Side-chain substitutions in an antibody Fv against argininosuccinate lyase

The target is a bacterial argininosuccinate lyase, possibly a single domain of it: MRAIPALKGGLFVLLAISASAGPALAEDLTFTLNNATGAAVTEFYLSPANVDDWEENLLGNDALPAGTATDVTVADGRTTCLYDIKTVFKDGDEVDDRGIDLCQLGAYTIHE

The starting Fv, with its heavy and light chains each numbered sequentially, is: VH: EVQLVESGGGLVQPGGSLRLSCAASGFTFGDYDMNWVRQAPGKGLEWVSYISPKGKRKYYADSVKGRFTISRDNAKNSLYLQMNSLRAEDTAVYYCARRTLYETPEKMFFLLDYWGQGTLVTVSS VL: DIVMTQSPLSLPVTPGEPASISCRSSQSLLFSNGNTLLDWYLQKPGQSPQLLIYLASNRFSGVPDRFSGSGSGTDFTLKISRVEAEDVGVYYCMQQWWDITFGQGTRLEIK

Predicted complex (target, then binder):
């Protein structure tokens, strides 16, 4: 077990396992969402890059406590890879992260 | 060696103000969540406040919300608690505590792993 | 808010005997990733609290193996297999699901 400093000024990207695209139909995107902040996350949204169309809360009625992780599935029927991400914390603070390639990531980590 | 040393406690009248400090050493202070936890004489532990590593997120227990302000100065490795409108029920030893993110290959979790020795605040007429 | 309830509040023990402390939470502390967000602390007389057990059952670095934790969901137990004089103090359970709350404390004393 080792301590990890809460902030190193960067995104810690976990190794992604890429799979070849299957049939012509859009394939759901799945990734691990890690909350590496000391604050619970209450809402998590995606929008295709530069569209600002925040659809449903992908955490549903569940929260993501500090220092926990959950799997997220993007089942929006699209074939695009670039998404903008909106994270809402317990206190209502919102953080955007733009232009994230969800096709290449096995995990997305929310940092301070 | 991780060290946290609180100071600034003392005797104050109800309605008064006091500012507590916590001096940190032995680790990169600005990378860690910090918390204040208090303990009234003869009583149990009560969480008071939290501040994120860069100071952007701050949380407070309902019992102190609106009266206490947590802050930090990462250049000085210092954590602060400004306490205003003090009440007799705020009488306690105040601890600063570090919350550390740990990771194993299987999981990630936070622990409130290092605590200072505390500073006594007495609110009395 | 998640309420943490400990029992007993006072626990006199003869040295060398086992001790058992219960903690109950008002909601489940088992997260979907398998982590149980429950920690145990010991505050020895005149000292600040120190972490003993994390995630319900894991001993923190330097904690003797006579300490063990168990439970999941809402019911948790801290056990000391053979109490020593240095184990005197107040034991707290703590959750950090949303915020941080502690149990009332269990004062362990040598009788």
């Amino acid at each position: 077990m080792r301590a990890i400093p809460a902030l190193k000024g960067g995104l810690f990207v976990l190794l992604a396992i890429s799979a070849s695209a299957g049939p012509a139909l859009a394939e759901d995107l799945t990734f691990t969402l890690n909350n590496a902040t000391g604050a619970a996350v209450t809402e998590f949204y995606l929008s295709p890059a530069n569209v600002d169309d925040w659809e449903e809360n992908l955490l549903g009625n569940d929260a993501l406590p500090a220092g926990t992780a959950t799997d997220v599935t993007v089942a929006d029927g699209r074939t695009t890879c670039l998404y903008d991400i909106k994270t809402v914390f317990k206190d209502g603070d919102e953080v955007d992260d733009r232009g994230i390639d969800l096709c290449q990531l096995g995990a997305y980590t929310i940092h301070e | 060696e991780v060290q946290l040393v609180e100071s600034g406690g003392g005797l104050v009248q109800p309605g008064g103000s006091l500012r507590l400090s916590c001096a940190a050493s032995g680790f990169t202070f600005g990378d860690y969540d910090m918390n204040w936890v208090r303990q009234a004489p003869g009583k149990g532990l009560e969480w008071v406040s939290y501040i994120s590593p860069k100071g952007k997120r701050k949380y407070y227990a309902d019992s102190v919300k609106g009266r206490f302000t947590i802050s930090r100065d990462n250049a000085k490795n210092s954590l602060y608690l400004q306490m205003n409108s003090l009440r007799a029920e705020d009488t306690a030893v105040y601890y600063c505590a570090r919350r550390t993110l740990y990771e194993t290959p299987e999981k990630m979790f936070f622990l409130l792993d290092y605590w200072g020795q505390g500073t006594l605040v007495t609110v009395s007429s | 808010d998640i309420v943490m309830t400990q029992s007993p509040l006072s626990l006199p023990v003869t040295p060398g005997e086992p001790a058992s402390i219960s903690c109950r939470s008002s909601q489940s502390l088992l997260f979907s990733n398998g982590n149980t967000l429950l920690d145990w602390y010991l505050q020895k007389p005149g000292q600040s609290p120190q972490l003993l057990i994390y995630l319900a059952s894991n001993r923190f670095s330097g904690v003797p193996d006579r300490f063990s934790g168990s439970g999941s969901g809402t019911d948790f137990t801290l056990k000391i297999s053979r109490v020593e004089a240095e184990d005197v103090g107040v034991y707290y359970c703590m959750q950090q699901w949303w915020d941080i709350t502690f149990g009332q404390g269990t004062r362990l004393e040598i009788k």

All structures and effects described here are computed predictions, unverified by measurement.

In this binder, heavy D31K with light W97R is predicted to leave binding about the same. Neither side chain at heavy 31 holds a steady contact. Light Arg97 lies against the target's Pro65, as the tryptophan does, and adds a salt bridge to Asp62. Meanwhile light Leu37 loses target Thr68 and light Trp98 loses its backbone hydrogen bond to target Lys90, which may offset the new charge pair. The starting design remains the template.

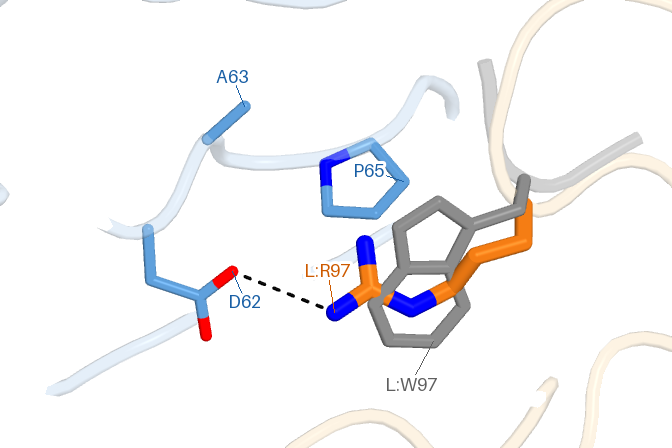
Light W97R near target Asp62, Ala63 and Pro65, with the old side chain gray, the new one orange and target residues blue. Throughout, dashed lines are the polar contacts of just the one model drawn; the description keeps to bonds found in a majority of the models.

What heavy R57K and heavy L101Y do together is sharply reduce predicted binding. In the template, heavy Arg57 rests against the target's Phe89 and forms salt bridges with Asp93 and Glu112, while heavy Leu101 meets target Ala36. The variant has no reliable modelled position. Lysine keeps the charge but lacks the broad guanidinium group that can span carboxylates, and tyrosine may be too large beside Ala36.

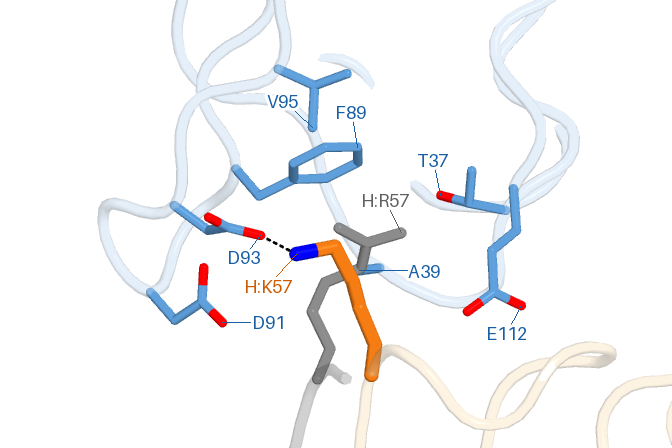
Heavy R57K with target Phe89, Asp91, Asp93 and Glu112.

Here heavy S52T and light L37F are examined, and predicted binding is diminished. Heavy Ser52 only grazes the target's Glu112, whereas light Leu37 sits against Pro65 and Thr68. A rigid phenyl ring may fit that spot less well than leucine, but the variant's placement is too uncertain to tell.

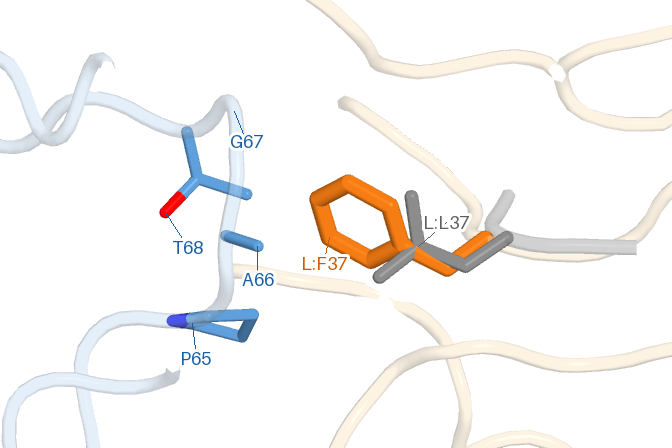
Light L37F beside the target segment from Pro65 to Thr68.

The variant with heavy F110Y and light W98Y is expected to bind more weakly than the template. Heavy Phe110 covers the target's Ala36, Thr37, Gly38, Ala66 and Gly67, small residues that let a flat ring approach the backbone. Light Trp98 spans target Ala40, Thr42, Ala63 and Lys90. No dependable complex emerges, but an added hydroxyl at the first site or a smaller ring at the second could spoil a close fit.

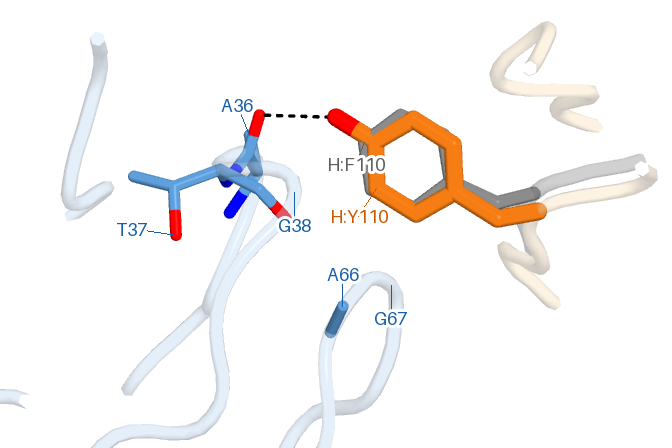
Heavy F110Y with target Ala36, Thr37, Gly38, Ala66 and Gly67.

Heavy R99S, heavy F109L and light Y54I render the modelled binder less sticky toward the target. Heavy Arg99 lies against the target's Gly38 and hydrogen-bonds to its backbone, a reach that serine probably cannot match. Heavy Phe109 just brushes target Gly67, and light Tyr54, in the framework, has no steady contact. The variant cannot be placed with confidence, so the cause stays open.

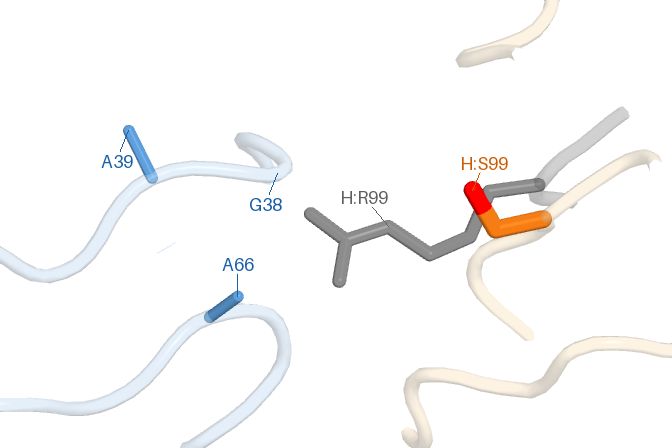
Heavy R99S near target Gly38, Ala39 and Ala66.

In this binder, heavy L101G with heavy F109T greatly reduces predicted binding, and the model finds no trustworthy arrangement. Glycine removes the side chain that meets the target's Ala36 and may loosen the third heavy-chain loop. Threonine replaces a ring that scarcely reaches target Gly67, so any effect there is probably indirect.

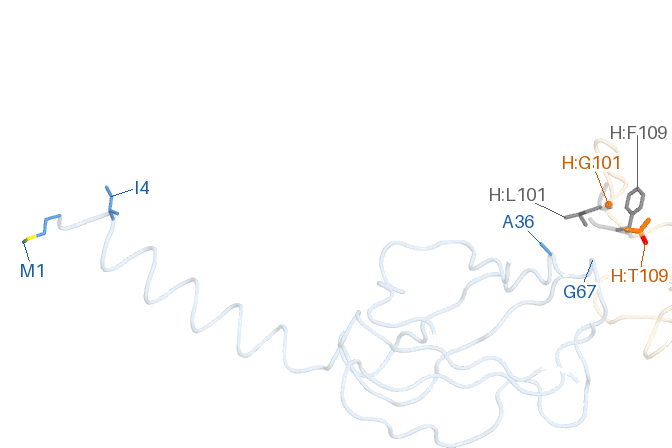
Heavy L101G and F109T with target Met1, Ile4, Ala36 and Gly67.

What heavy R99W and light F31Y do is greatly boost predicted binding. Heavy Trp99 keeps the arginine's contact and backbone hydrogen bond with the target's Gly38, now from a rigid, uncharged ring. Light Tyr31 still covers target Leu64, Pro65 and Thr68, and adds a hydrogen bond to the backbone of Ala63. Heavy Tyr50 gains target Ala39, while light Trp98 loses its backbone bond to Lys90. Both new residues combine a flat surface with a hydrogen-bond donor, which plausibly suits exposed backbone, though their shares cannot be separated. This variant becomes the template.

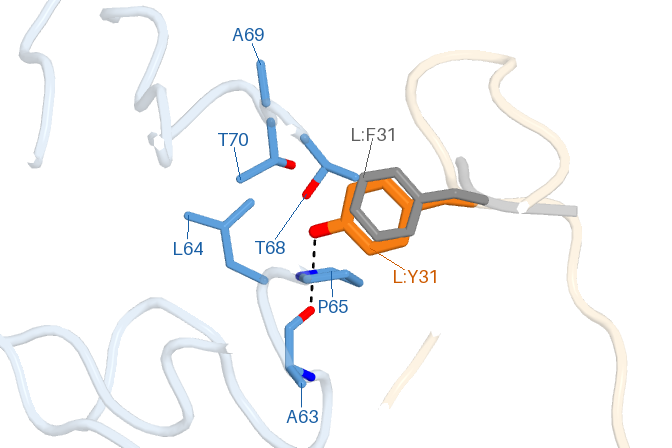
Light F31Y with target Ala63, Leu64, Pro65 and Thr68.

Here light N33I and light W97V are examined, and predicted binding is essentially unaffected. Light Asn33 only skims the target's Thr68 and Ala69, and isoleucine makes no steady contact. Tryptophan and valine at light 97 both just graze target Pro65. Light Tyr31 loses its hydrogen bond and its contacts with target Leu64 and Thr68, and the contacts do not explain why this costs so little. The template stands.

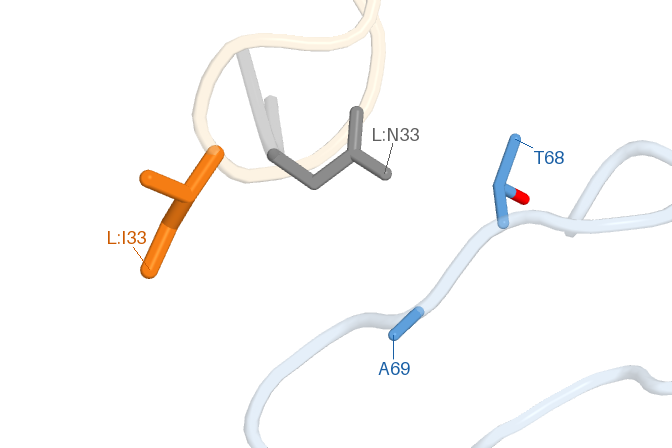
Light N33I beside target Thr68 and Ala69.

The variant with heavy D33L, light Y31W and light L37V is expected to bind far more weakly than the template. Heavy Leu33 contacts the target's Glu112, removing a close pairing of like charges. Light Trp31 spreads to target Asp62 and Thr70 but lacks the hydrogen bond to Ala63, and the shorter light Val37 loses Pro65 and hardly reaches Thr68. Heavy Tyr50 and Tyr59 gain hydrogen bonds, but heavy Trp99 loses its bond to target Gly38. The interface appears to shift, giving up more than it gains.

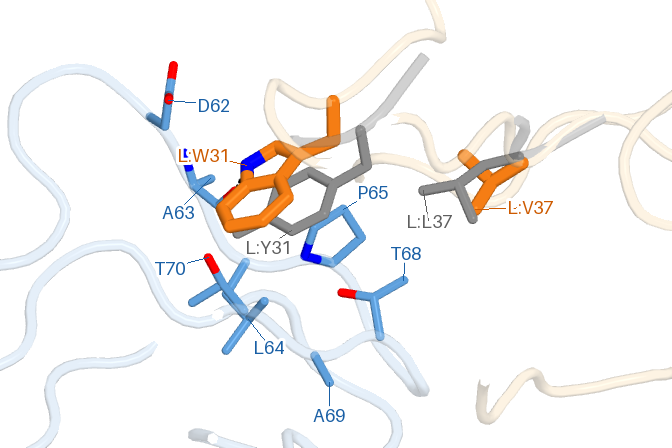
Light Y31W and L37V near target Asp62, Ala63, Pro65 and Thr68, with the old binder laid onto the new pose.

Heavy F109N and light W97Y make the modelled binder stickier toward the target. Heavy 109 only brushes the target's Gly67 before and after. Light Tyr97 replaces a glancing touch on target Pro65 with contact and a hydrogen bond to Asp62, whose carboxylate is a good acceptor for a phenolic hydroxyl. This is the likelier source of the gain, which comes despite heavy Met108 losing target Asn35 and Ala36 and light Leu37 losing Thr68. Both substitutions enter the template.

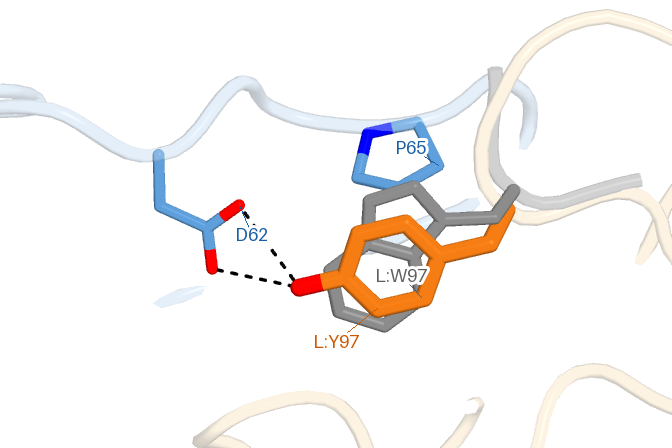
Light W97Y with target Asp62 and Pro65.

In this binder, heavy Y59I, heavy N109F and light N33D boost predicted binding. Heavy Ile59 keeps contact with the target's Lys90 but gives up the tyrosine's hydrogen bond there and its contacts with Ala39 and Asp91. Heavy Arg57 and the backbone of heavy Lys58 now engage target Asp91, perhaps because the smaller side chain lets their loop approach. Light Asp33 retains the asparagine's hydrogen bond to the backbone of target Ala69 and settles against Thr68 and Ala69. The restored heavy Phe109 still only grazes target Gly67, and heavy Met108 regains Asn35. All three are carried forward.

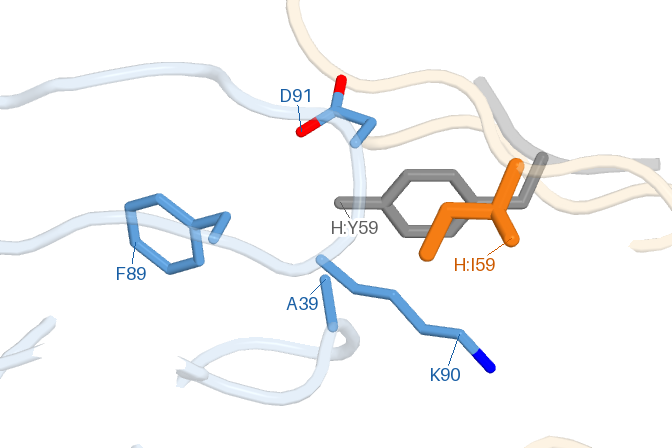
Heavy Y59I with target Ala39, Phe89, Lys90 and Asp91.

What light L37R and light Y97G do is reduce predicted binding. Light Arg37 hydrogen-bonds to the backbone of the target's Gly67 and keeps Thr68, but leaves Pro65. Light Gly97 cannot bond to target Asp62 and scarcely meets Pro65. Light Tyr31 also loses target Ala63 and Leu64. New contacts from light Ser32 and Asp33 around target Ala69 and Thr70 apparently do not compensate for the thinner cover around the proline.

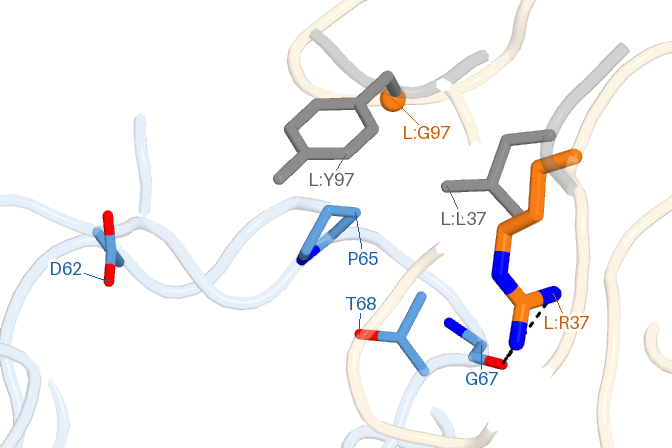
Light L37R and Y97G with target Asp62, Pro65, Gly67 and Thr68.

Here heavy D33L, P53R and I59H are examined, and predicted binding is greatly diminished. Heavy Leu33 makes only faint contact with the target's Thr37 and Gly38. Heavy Arg53 forms no salt bridge with target Glu112 and loses the proline's close contact with it. Heavy His59 trades target Lys90 for Ala39 and Asp91. Heavy Lys56 loses its salt bridge to target Asp93 and heavy Arg57 leaves Asp91, suggesting that their loop is displaced. Again, a variant that removes the like-charge pairing at heavy 33 fares poorly.

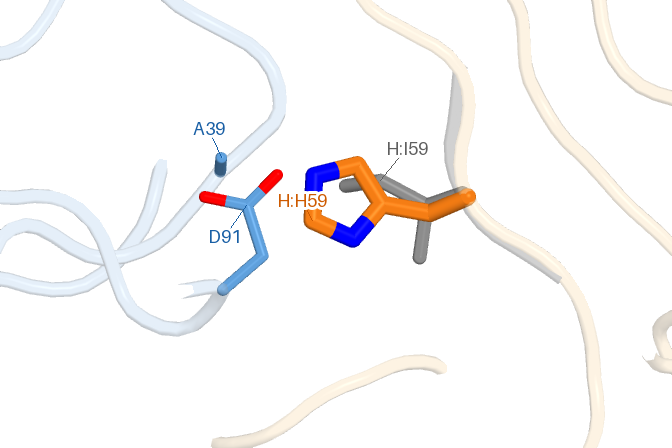
Heavy I59H near target Ala39 and Asp91, with the old binder laid onto the new pose.

The variant with light Y97R and light D99N is expected to bind much more weakly than the template, and its position is uncertain. It removes the tyrosine's hydrogen bond to the target's Asp62 and the salt bridge from light Asp99 to target Lys90. Arginine at light 97 is tolerated in the starting background, so suspicion falls on the lost negative charge, though losing the tyrosine may also matter.

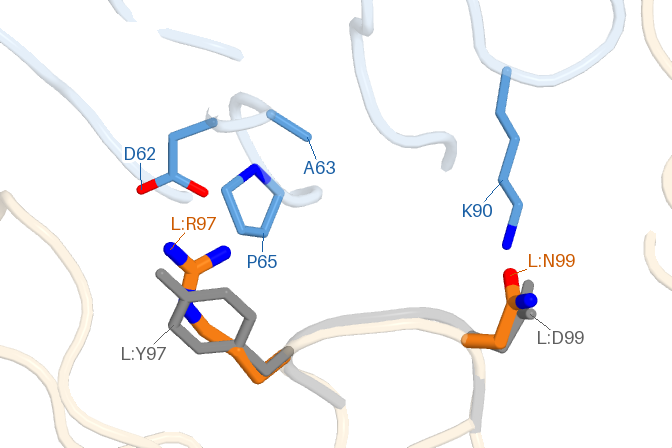
Light Y97R and D99N near target Asp62, Pro65 and Lys90, with the variant laid onto the template's pose.

Heavy L101G and light Y31D leave the modelled binder far less sticky toward the target, with no well-defined complex. Glycine again strips the side chain from beside the target's Ala36. Aspartate replaces the ring covering target Leu64, Pro65 and Thr68 with a short, charged group that cannot ordinarily donate a hydrogen bond to Ala63. Either change could account for the loss.

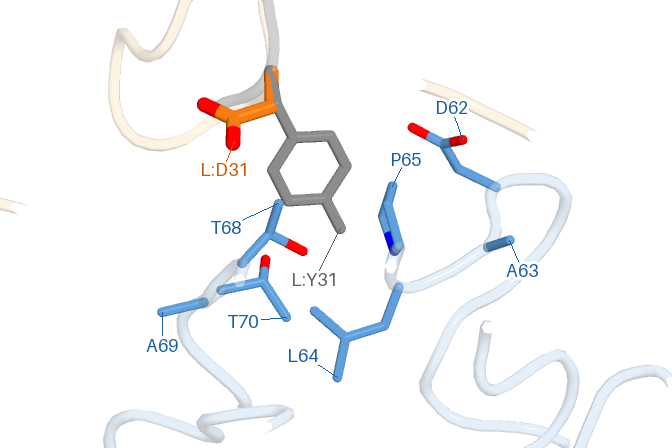
Light Y31D near target Ala63, Leu64, Pro65 and Thr68, with the variant laid onto the template's pose.

In this binder, heavy K58T with light D33N reduces predicted binding. Heavy 58 bonds to the target's Asp91 through its backbone, and threonine preserves this. Light Asn33 loses the hydrogen bond to target Ala69 and only skims it and Thr68. That points to aspartate holding this edge better, although asparagine makes the same bond in an earlier template and heavy K58T may contribute.

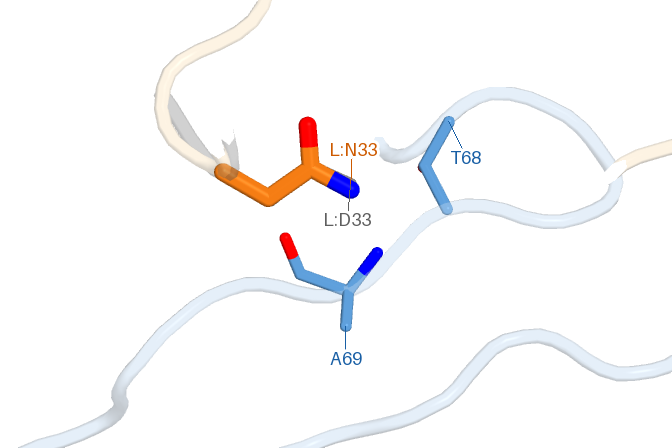
Light D33N beside target Thr68 and Ala69, with the old binder laid onto the new pose.

What heavy F110R and light S32D do is lower predicted binding. Heavy Arg110 hydrogen-bonds to the backbone of the target's Ala36 and Thr37, but its close packing extends only to Gly38 and Ala66. Light Asp32 turns a faint contact into a hydrogen bond with target Thr70. Heavy Arg57 gains a salt bridge to target Asp91, while heavy Lys58 loses its bond there and contact with Asp93 thins. The added polar bonds seem a poor exchange for the phenyl ring's broad cover.

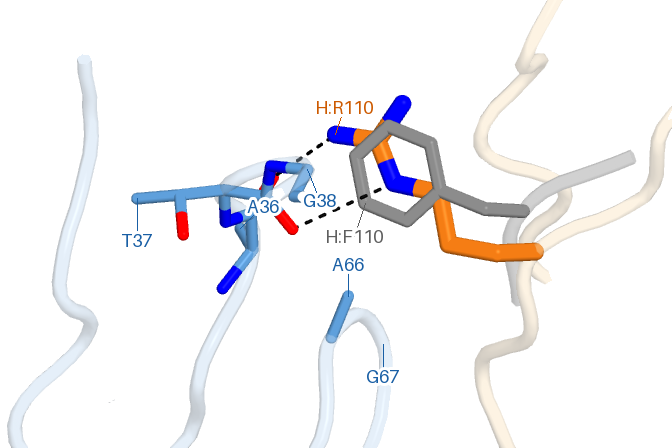
Heavy F110R with target Ala36, Thr37, Gly38, Ala66 and Gly67.

The best design overall carries heavy Y59I and R99W with light F31Y, N33D and W97Y. Its interface is modelled with confidence, and it is predicted to bind far better than the starting design: VH: EVQLVESGGGLVQPGGSLRLSCAASGFTFGDYDMNWVRQAPGKGLEWVSYISPKGKRKIYADSVKGRFTISRDNAKNSLYLQMNSLRAEDTAVYYCARWTLYETPEKMFFLLDYWGQGTLVTVSS VL: DIVMTQSPLSLPVTPGEPASISCRSSQSLLYSDGNTLLDWYLQKPGQSPQLLIYLASNRFSGVPDRFSGSGSGTDFTLKISRVEAEDVGVYYCMQQYWDITFGQGTRLEIK

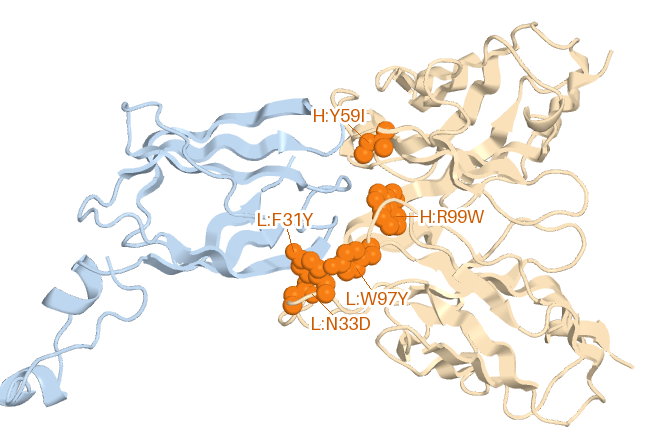
The whole final complex, with the target pale blue, the binder pale orange and the side chains that differ from the start as orange spheres.

The predictions favor flat, nonpolar cover over the target's small loop residues, with the caution that every substitution is judged alongside others. Phenylalanine at heavy 110, leucine at heavy 101 and methionine at heavy 108 cover the region around target Ala36 and Gly67, and tryptophan at heavy 99 bonds to Gly38. Tyrosines at light 31 and 97 flank target Pro65 and donate hydrogen bonds to Ala63 and Asp62. Leucine at light 37, tryptophan at light 98 and aspartate at light 33 complete this side.

At the charged edge, the predictions favor heavy Lys56 and Arg57 facing target Asp93, with the arginine also reaching Glu112 and heavy Pro53 beside that glutamate. Heavy Ile59 and light Asp99 suit target Lys90. They disfavor variants that put glycine at heavy 101 or light 97, replace heavy Phe110 or light Leu37, neutralize light Asp99, or swap heavy Asp33 for leucine. Extra hydrogen bonds and salt bridges appear to offer little when they come at the expense of close packing.